# Minibinder substitutions against Brucella abortus UPF0301 protein BAB1_0506

Target sequence: MTTHRKPSQEQGFLNGQFLLAMPGMSDERFARSVVYICAHSDEGAMGFIINQLQPVQFPDLLRQIGVIGEEDLIILPDRAQHMVVRNGGPVDRTRGFVLHSDDYMVDSTMPVSDDVCLTATVDILRAIYGGGGPERALMALGYSGWAPGQLEMEVAENGWLTCDAPLDMLFDSDIEGKYSRLMLHMGIDMSRLVFDAGHA

Starting minibinder: MREYELSEEELEEIRRAAERAVERWMREAERKGLSEEDALSAVRLRLLRQLLYMRDNGESEETVSEFIKEFRKALRRYLRRRRR

Predicted structure:
């Protein structure tokens, strides 16, 4: 008599979820990181760190890529003036990506979940600069990538915790507190964790 | 690098390439027995990598945008056929 096992419907890919780096994460670039996974399959994964700052300011970034001129820096809308630029990950660190709400789309917009979109062309930046664009947005430079099977192995080896990614947590501007708040939401006592590289 | 409007011929080539990509990638996901959710995630990863490849090879933003637009349209058509 064969034991019936549930089909692999439970293997679930992690697209649309957060990864939270655990102390066992040996790559210092991801220490204490929160990553949003925008796509995951048996061929790998792609995502963005959302809780690390880039030193470049958003208005300066717009000028560097030719969306605005030097004169335009004087009269920026408040949103464009204060938008935070994040380090999305170690791959293509000068390449810009915008995760945003689905209330605004351009031709190049890719839906990545029911209510989250990804746009990687300058069109979206022009919309944000103009005082329009999506209600919620975050700007990242670079991205994080995983080879086939790599993310699954890192999760199995306790490199990452996973959790749902509610829009409010994804787009929240509190970058420095995001990791601790998500760990607390997961019921994890941060005082018991050791994050010193090479300490384990 | 091109800085002017895409020709009718170029638009048609992009549309066909996007249609072929949707058909090929969705059929592969179906052969693997993936749920619709997992198939869409797999196809999304391929599309993102295609975007990056196109930009690395100097394709204009207009070409990239048109490919993604046509890809979304073709995917919607594919899913409507599949669900019937």
């Amino acid at each position: 008599m064969t034991t019936h096992r549930k089909p692999s419907q439970e293997q679930g890919f992690l697209n649309g979820q957060f990864l939270l780096a655990m102390p066992g994460m040996s790559d210092e670039r991801f220490a204490r990181s929160v990553v949003y996974i925008c796509a995951h399959s048996d061929e790998g994964a792609m995502g963005f760190i959302i809780n690390q700052l880039q030193p470049v300011q958003f208005p300066d970034l717009l000028r560097q890529i030719g969306v605005i001129g030097e004169e335009d820096l004087i009269i920026l809308p408040d949103r464009a003036q204060h938008m935070v630029v994040r380090n999305g990950g170690p791959v293509d660190r000068t390449r810009g990506f915008v995760l945003h709400s689905d209330d605004y789309m351009v031709d190049s917009t890719m839906p990545v979940s029911d209510d989250v979109c990804l746009t990687a062309t300058v069109d979206i930046l022009r919309a944000i600069y103009g005082g329009g664009g999506p209600e919620r947005a975050l700007m990242a430079l670079g991205y994080s990538g995983w080879a086939p099977g790599q993310l699954e192995m890192e999760v199995a080896e306790n490199g990452w915790l996973t959790c749902d990614a509610p829009l409010d947590m994804l787009f929240d501007s509190d970058i420095e507190g995001k990791y601790s708040r998500l760990m607390l939401h997961m019921g994890i006592d941060m005082s018991r964790l050791v994050f010193d590289a090479g300490h384990a | 690098m091109r800085e002017y409007e895409l020709s009718e011929e170029e638009l048609e080539e992009i549309r066909r390439a996007a249609e072929r990509a949707v058909e090929r990638w969705m059929r592969e996901a179906e052969r693997k027995g993936l749920s619709e959710e997992d198939a869409l995630s797999a196809v999304r990863l391929r599309l993102l990598r295609q975007l990056l490849y196109m930009r690395d090879n100097g394709e204009s933003e207009e070409t990239v945008s048109e490919f993604i637009k046509e890809f979304r349209k073709a995917l919607r058509r594919y899913l409507r056929r599949r669900r019937r």

None of these binders was made or assayed; all structures and binding effects are computed predictions.

## Serine 41 to glycine

Changing serine 41 to glycine in the binder's second helix was predicted to strengthen binding, and the mutant became the current lead. Ser41 had hydrogen-bonded to the target's Asn15 and the backbone of His40, whereas glycine only grazed them. Nearby, binder Arg44 gained hydrogen bonds to the backbone of target Cys38 and Val112. Removing the side chain may have let the helix settle into a better position for Arg44.

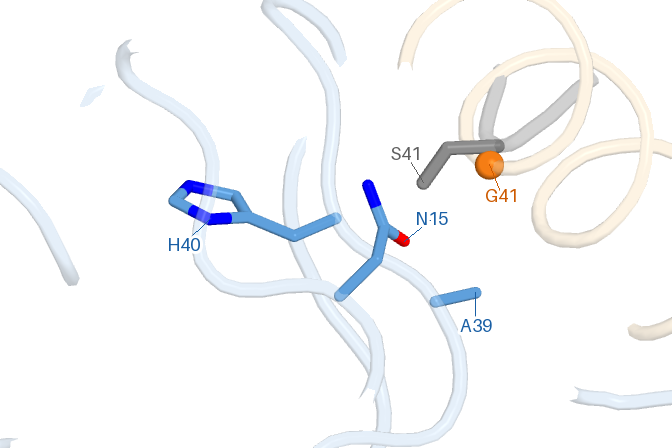
Serine 41 to glycine, with the old side chain in gray, the new residue in orange and target Asn15, Ala39 and His40 in blue. These views use one predicted model apiece and draw its polar contacts as dashes; a bond that most other predictions lack is treated as absent in the text.

## Alanine 39 to methionine, leucine 52 to methionine and arginine 55 to glutamine

Together, these second-helix substitutions were expected to enhance affinity, and all were carried forward in the current lead. Arg55 had lain against the target's positively charged Arg95. Neutral Gln55 hydrogen-bonded to it instead, while keeping a bond to the target's Ala120 backbone. Met52 retained leucine's packing against target Met46 and Tyr143 but exchanged Phe97 for Arg95, and binder Leu51 gained contact with Ala120. Binder position 39 made no lasting contact before or after. Relief of charge repulsion is a plausible explanation, although no substitution was tried alone.

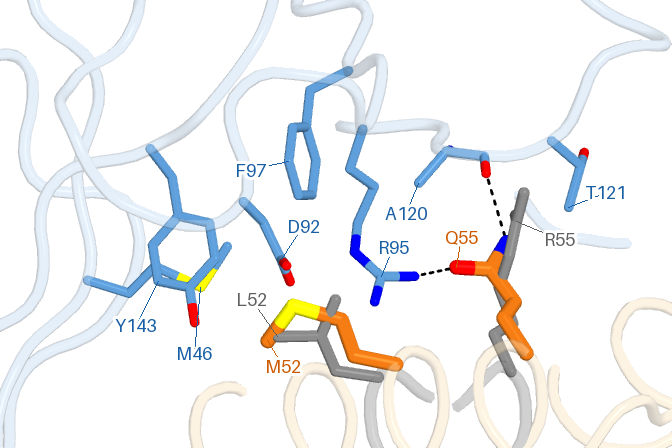
Leucine 52 to methionine and arginine 55 to glutamine, with target residues including Met46, Arg95, Phe97, Ala120 and Tyr143.

## Leucine 34 to phenylalanine, glutamate 37 to lysine and glutamate 61 to aspartate

This mutant was predicted to be tolerated, with no clear gain over the current lead, and was not kept. In a binder loop, Phe34 rested against target Phe13 and Asp42, where leucine had only brushed Phe13. Position 37 stayed at the fringe of target Asn15. In the third helix, the shorter Asp61 lost glutamate's hydrogen bond to the target's Val122 backbone.

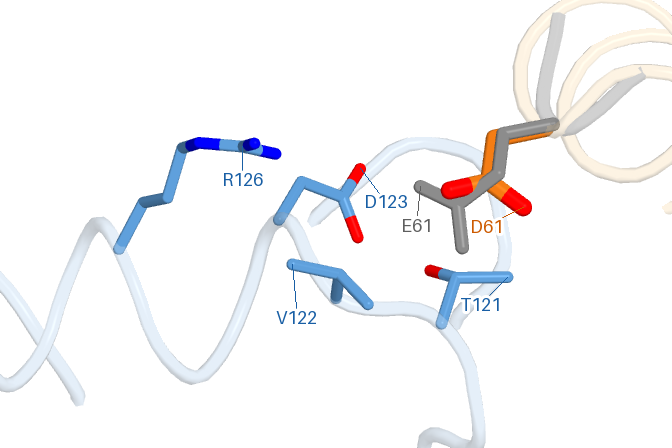
Glutamate 61 to aspartate, with target Thr121, Val122, Asp123 and Arg126.

## Methionine 52 to proline

The calculation disfavored methionine 52 to proline, so methionine stayed. Proline still touched target Arg95 but no longer reached Met46 or Tyr143. Binder Leu51 and Gln55 also lost their hold on target Ala120, and binder Ile68 left Met110. Proline is short and lacks the backbone NH that a helix uses for hydrogen bonding, so it probably both emptied a hydrophobic site and distorted the second helix.

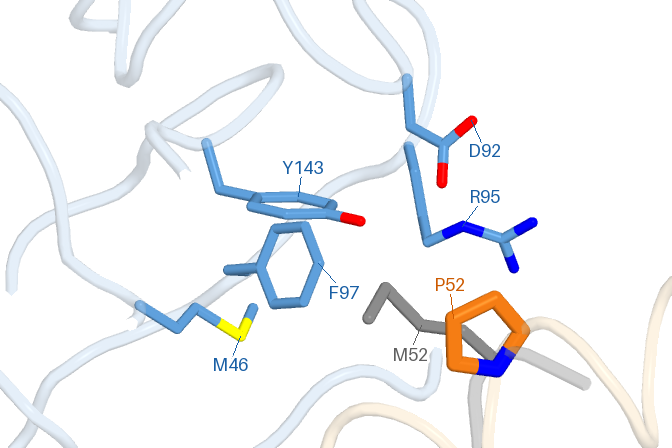
Methionine 52 to proline, with target Met46, Asp92, Arg95, Phe97 and Tyr143.

## Lysine 32 to valine, arginine 44 to histidine and leucine 45 to lysine

These substitutions were expected to reduce affinity sharply, and the current lead stood. Val32, in the first helix, gave up the salt bridge to target Asp42. His44 lost arginine's hydrogen bonds to the backbone of target Cys38, Pro111 and Val112, presumably for lack of reach. Lys45 still lay against target Ala39, Gly44 and Ala45, but brought a charge to a patch that leucine had covered. Any of these changes could have contributed.

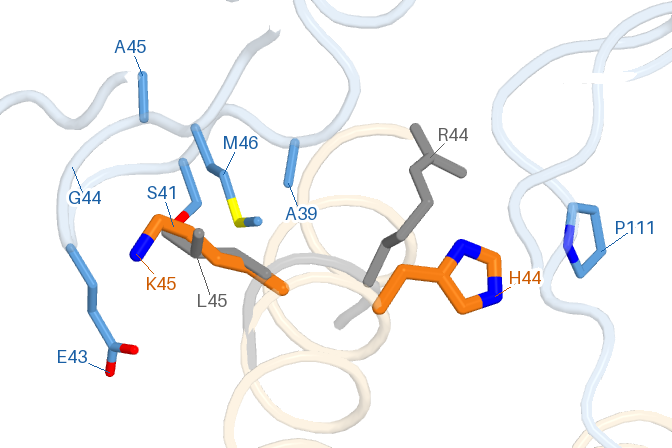
Arginine 44 to histidine and leucine 45 to lysine, with target residues including Ala39, Glu43, Gly44, Ala45 and Pro111.

## Glutamate 61 to aspartate

On its own, glutamate 61 to aspartate was predicted to leave binding about the same, and it was not adopted. Aspartate again lost the hydrogen bond and most of the packing with target Val122, which suggests that these contacts contributed little.

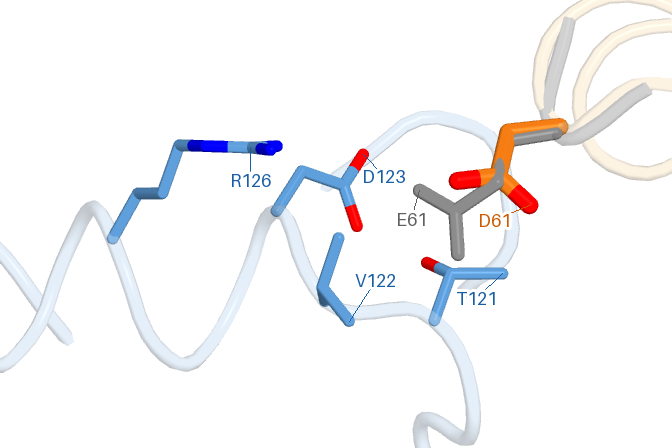
Glutamate 61 to aspartate as a single substitution, with target Thr121, Val122, Asp123 and Arg126.

## Methionine 1 to serine

The calculation was indifferent to methionine 1 to serine, and the current lead was retained. Neither residue at the binder's N-terminus engaged the target consistently.

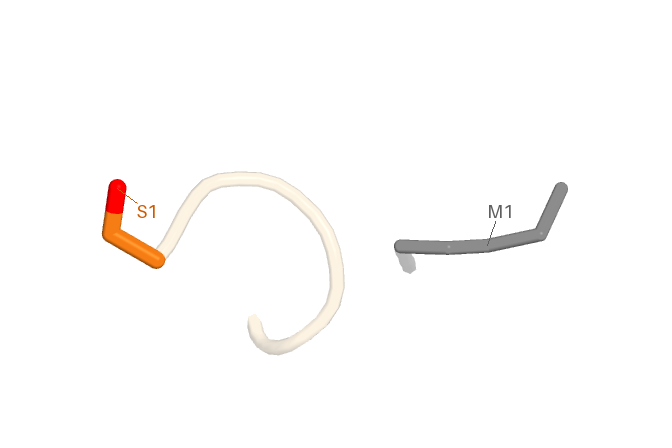
Methionine 1 to serine, with the old binder superimposed on the new pose and no target residue near enough to draw.

## Alanine 42 to leucine, glutamate 61 to glutamine and lysine 69 to tyrosine

No appreciable change in affinity was expected for this mutant, which was set aside. Leu42 added packing against target Ser41 and Glu43, and binder Lys32 gained a salt bridge to Glu43. Gln61 lost the hydrogen bond to target Val122. In the third helix, Tyr69 gave up lysine's salt bridge to target Asp107 but kept the packing and the bond between their backbones. The gains and losses may have cancelled, or each may have been small.

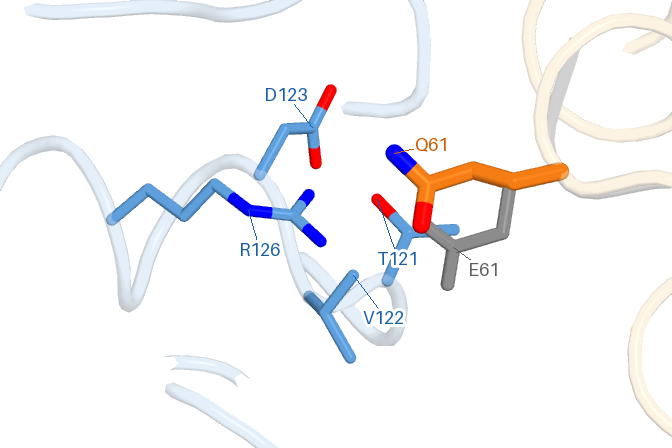
Glutamate 61 to glutamine, with target Thr121, Val122, Asp123 and Arg126.

## Lysine 32 to arginine, glutamate 61 to tryptophan and lysine 69 to arginine

This combination was predicted to weaken binding and was dropped. Arg32 and Arg69 preserved the lysines' salt bridges to target Asp42 and Asp107, respectively. Trp61 lost contact with target Val122 and leaned on Asp123. A bulky ring may fit poorly beside that acidic residue, but losing the Val122 bond had been tolerated before, and the contacts did not settle the cause.

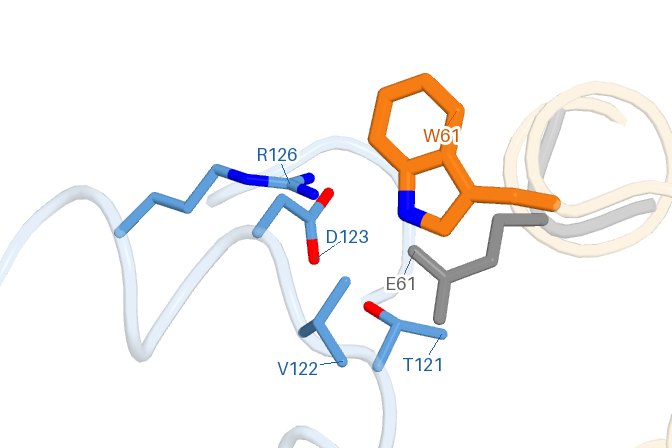
Glutamate 61 to tryptophan, with target Thr121, Val122, Asp123 and Arg126.

## Leucine 45 to glutamate, glutamate 61 to leucine and serine 65 to alanine

The calculation strongly disfavored this mutant, leaving the current lead in place. Glu45 kept only target Ala39 among leucine's packing partners and put a negative charge near target Glu43. Binder Arg44 and Arg49 lost their hydrogen bonds to the backbone of target Cys38 and Glu43, respectively. Leu61 lay against target Thr121 and Val122 without a hydrogen bond, while position 65 remained peripheral. Repulsion and lost packing at position 45 were the likeliest causes, though not isolated.

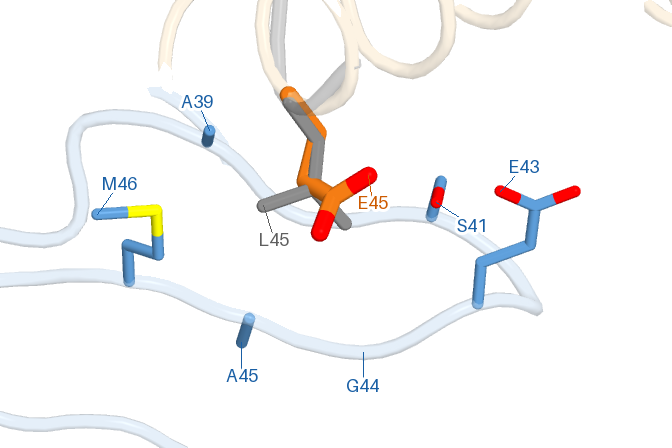
Leucine 45 to glutamate, with target residues including Ala39, Glu43, Gly44 and Ala45.

## Leucine 34 to serine, leucine 45 to aspartate and glutamate 61 to isoleucine

These substitutions were predicted to be severely damaging and were discarded. The complex could not be modelled reliably, so no new contacts could be assigned. Aspartate is short, charged and poor at forming helices, and it may have been ill suited to leucine's place beside target Glu43. The other substitutions could also have played a part.

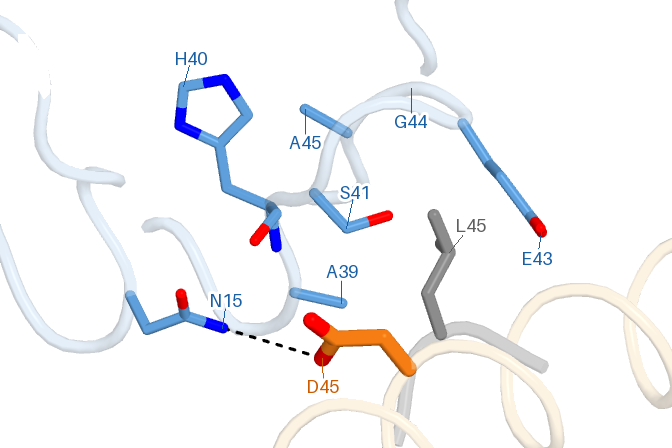
Leucine 45 to aspartate, with target residues including Ala39, His40, Glu43, Gly44 and Ala45.

## Leucine 45 to phenylalanine, glutamate 61 to valine and serine 65 to proline

Affinity was expected to fall for this mutant, and it was not carried forward. Phe45 covered the same target residues as leucine, although binder Arg49 lost its bond to the target's Glu43 backbone. Val61 made no lasting contact. Pro65 rested on target Ser108 but may have disturbed the third helix, so the decline could not be assigned to phenylalanine.

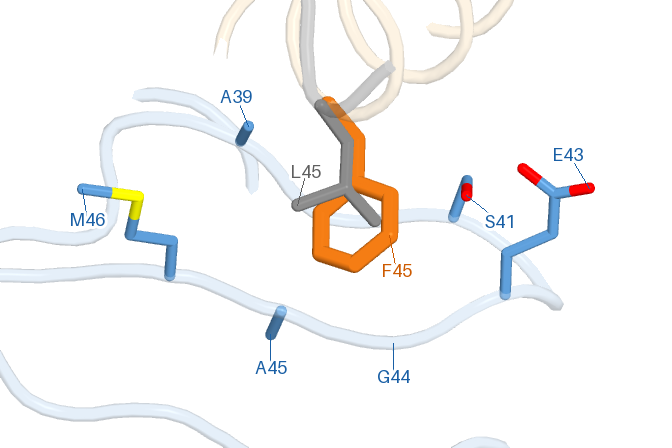
Leucine 45 to phenylalanine, with target residues including Ala39, Glu43, Gly44 and Ala45.

## Leucine 47 to phenylalanine, leucine 48 to phenylalanine and lysine 69 to methionine

The calculation disfavored this set, and the current lead was unchanged. Both rings kept the leucines' contacts with target Met110, and Phe48 added Val112 to its other partners, Met46 and Leu118. However, binder Arg44 lost its packing on target Ala39 and its bond to Pro111, while binder Leu51 left Ala120. Met69 scarcely reached target Asp107. The larger rings may have displaced neighboring contacts, though their effect was not separated from that of Met69.

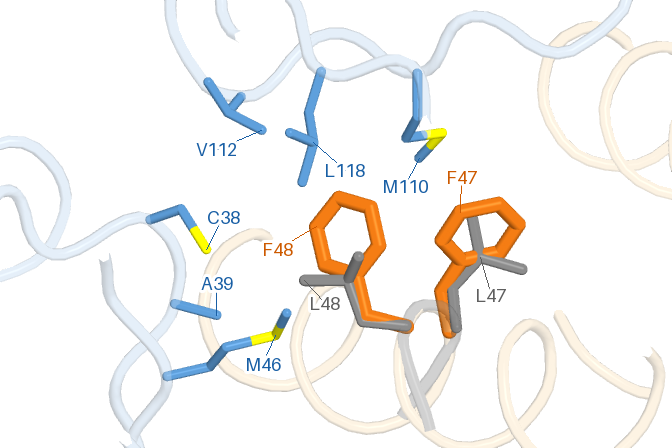
Leucines 47 and 48 to phenylalanine, with target residues including Met46, Met110, Val112 and Leu118.

## Glutamine 50 to arginine

Glutamine 50 to arginine was predicted to be tolerated without benefit, so glutamine remained. Neither side chain at this second-helix position made steady contact with the target. Binder Ile68 lost its packing on target Met110, with no evident cost.

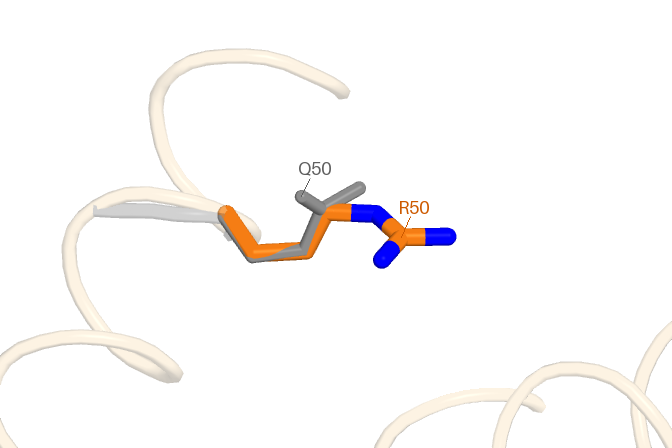
Glutamine 50 to arginine, with no target residue close enough to show.

## Arginine 72 to lysine

Binding was expected to stay much the same with arginine 72 to lysine, which was not adopted. Lysine kept the third helix's hydrogen bonds to the backbone of target Asp107 and Thr109 and added Val106, but lost the packing on Met105 and Pro111. Binder Lys69 also lost its salt bridge and backbone bond to Asp107. Either long, basic side chain seemed able to serve this target loop.

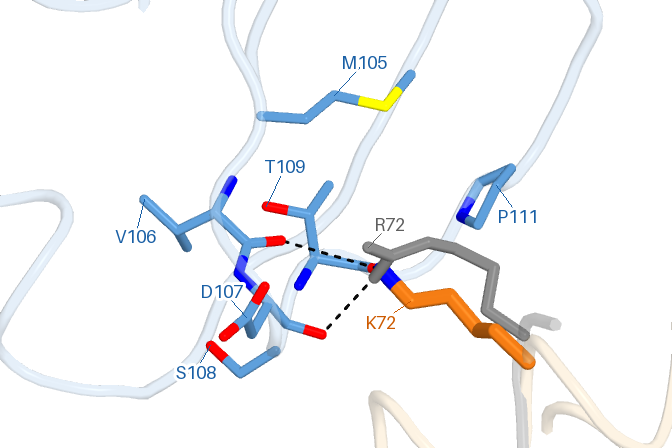
Arginine 72 to lysine, with target Met105, Val106, Asp107, Ser108, Thr109 and Pro111.

## Glutamate 13 to alanine

Glutamate 13 to alanine was neutral in the calculation and was not kept. This position in the binder's first helix had no steady target partner with either residue.

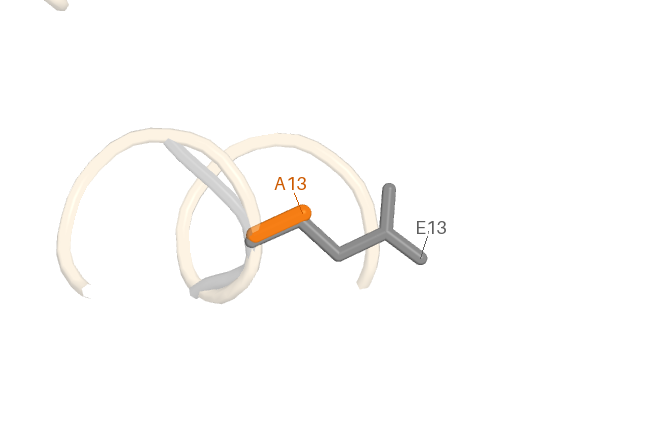
Glutamate 13 to alanine, with no target residue within drawing range.

## The final design and what the target wants

The best design combined serine 41 to glycine, alanine 39 to methionine, leucine 52 to methionine and arginine 55 to glutamine. It was predicted to bind more strongly than the starting design, with a confidently modelled interface.

Final sequence: MREYELSEEELEEIRRAAERAVERWMREAERKGLSEEDMLGAVRLRLLRQLMYMQDNGESEETVSEFIKEFRKALRRYLRRRRR

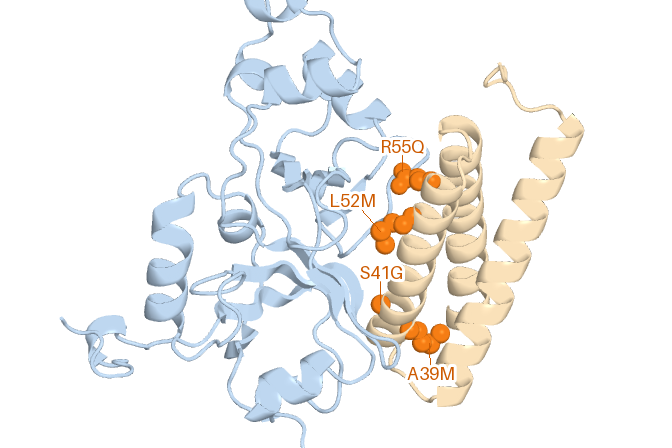
The whole final complex, with the target in pale blue, the binder in pale orange and the side chains that differ from the start as orange spheres.

The predictions favored a second helix carrying medium-sized hydrophobic side chains: Leu45 against target Ala39, Gly44 and Ala45, Leu47 and Leu48 against Met110, and Met52 against Met46 and Tyr143. Around this core, they favored glycine at binder position 41, a long Arg44 reaching the target's backbone, and neutral Gln55 beside target Arg95. Support for Gly41 came from a single substitution, whereas Gln55 was tried only in combination.

Binder Lys32, Arg46 and Lys69 paired with target Asp42, Glu43 and Asp107, although the last salt bridge appeared dispensable. In the third helix, position 72 accepted arginine or lysine, and position 61 accepted glutamate, aspartate or glutamine.

The calculations argued directly against proline at binder position 52. On evidence from combined substitutions, they also argued against a charge at 45, which featured in every severe decline, a shorter side chain at 44, aromatic bulk at 47 and 48, hydrophobic residues at 61 and proline at 65.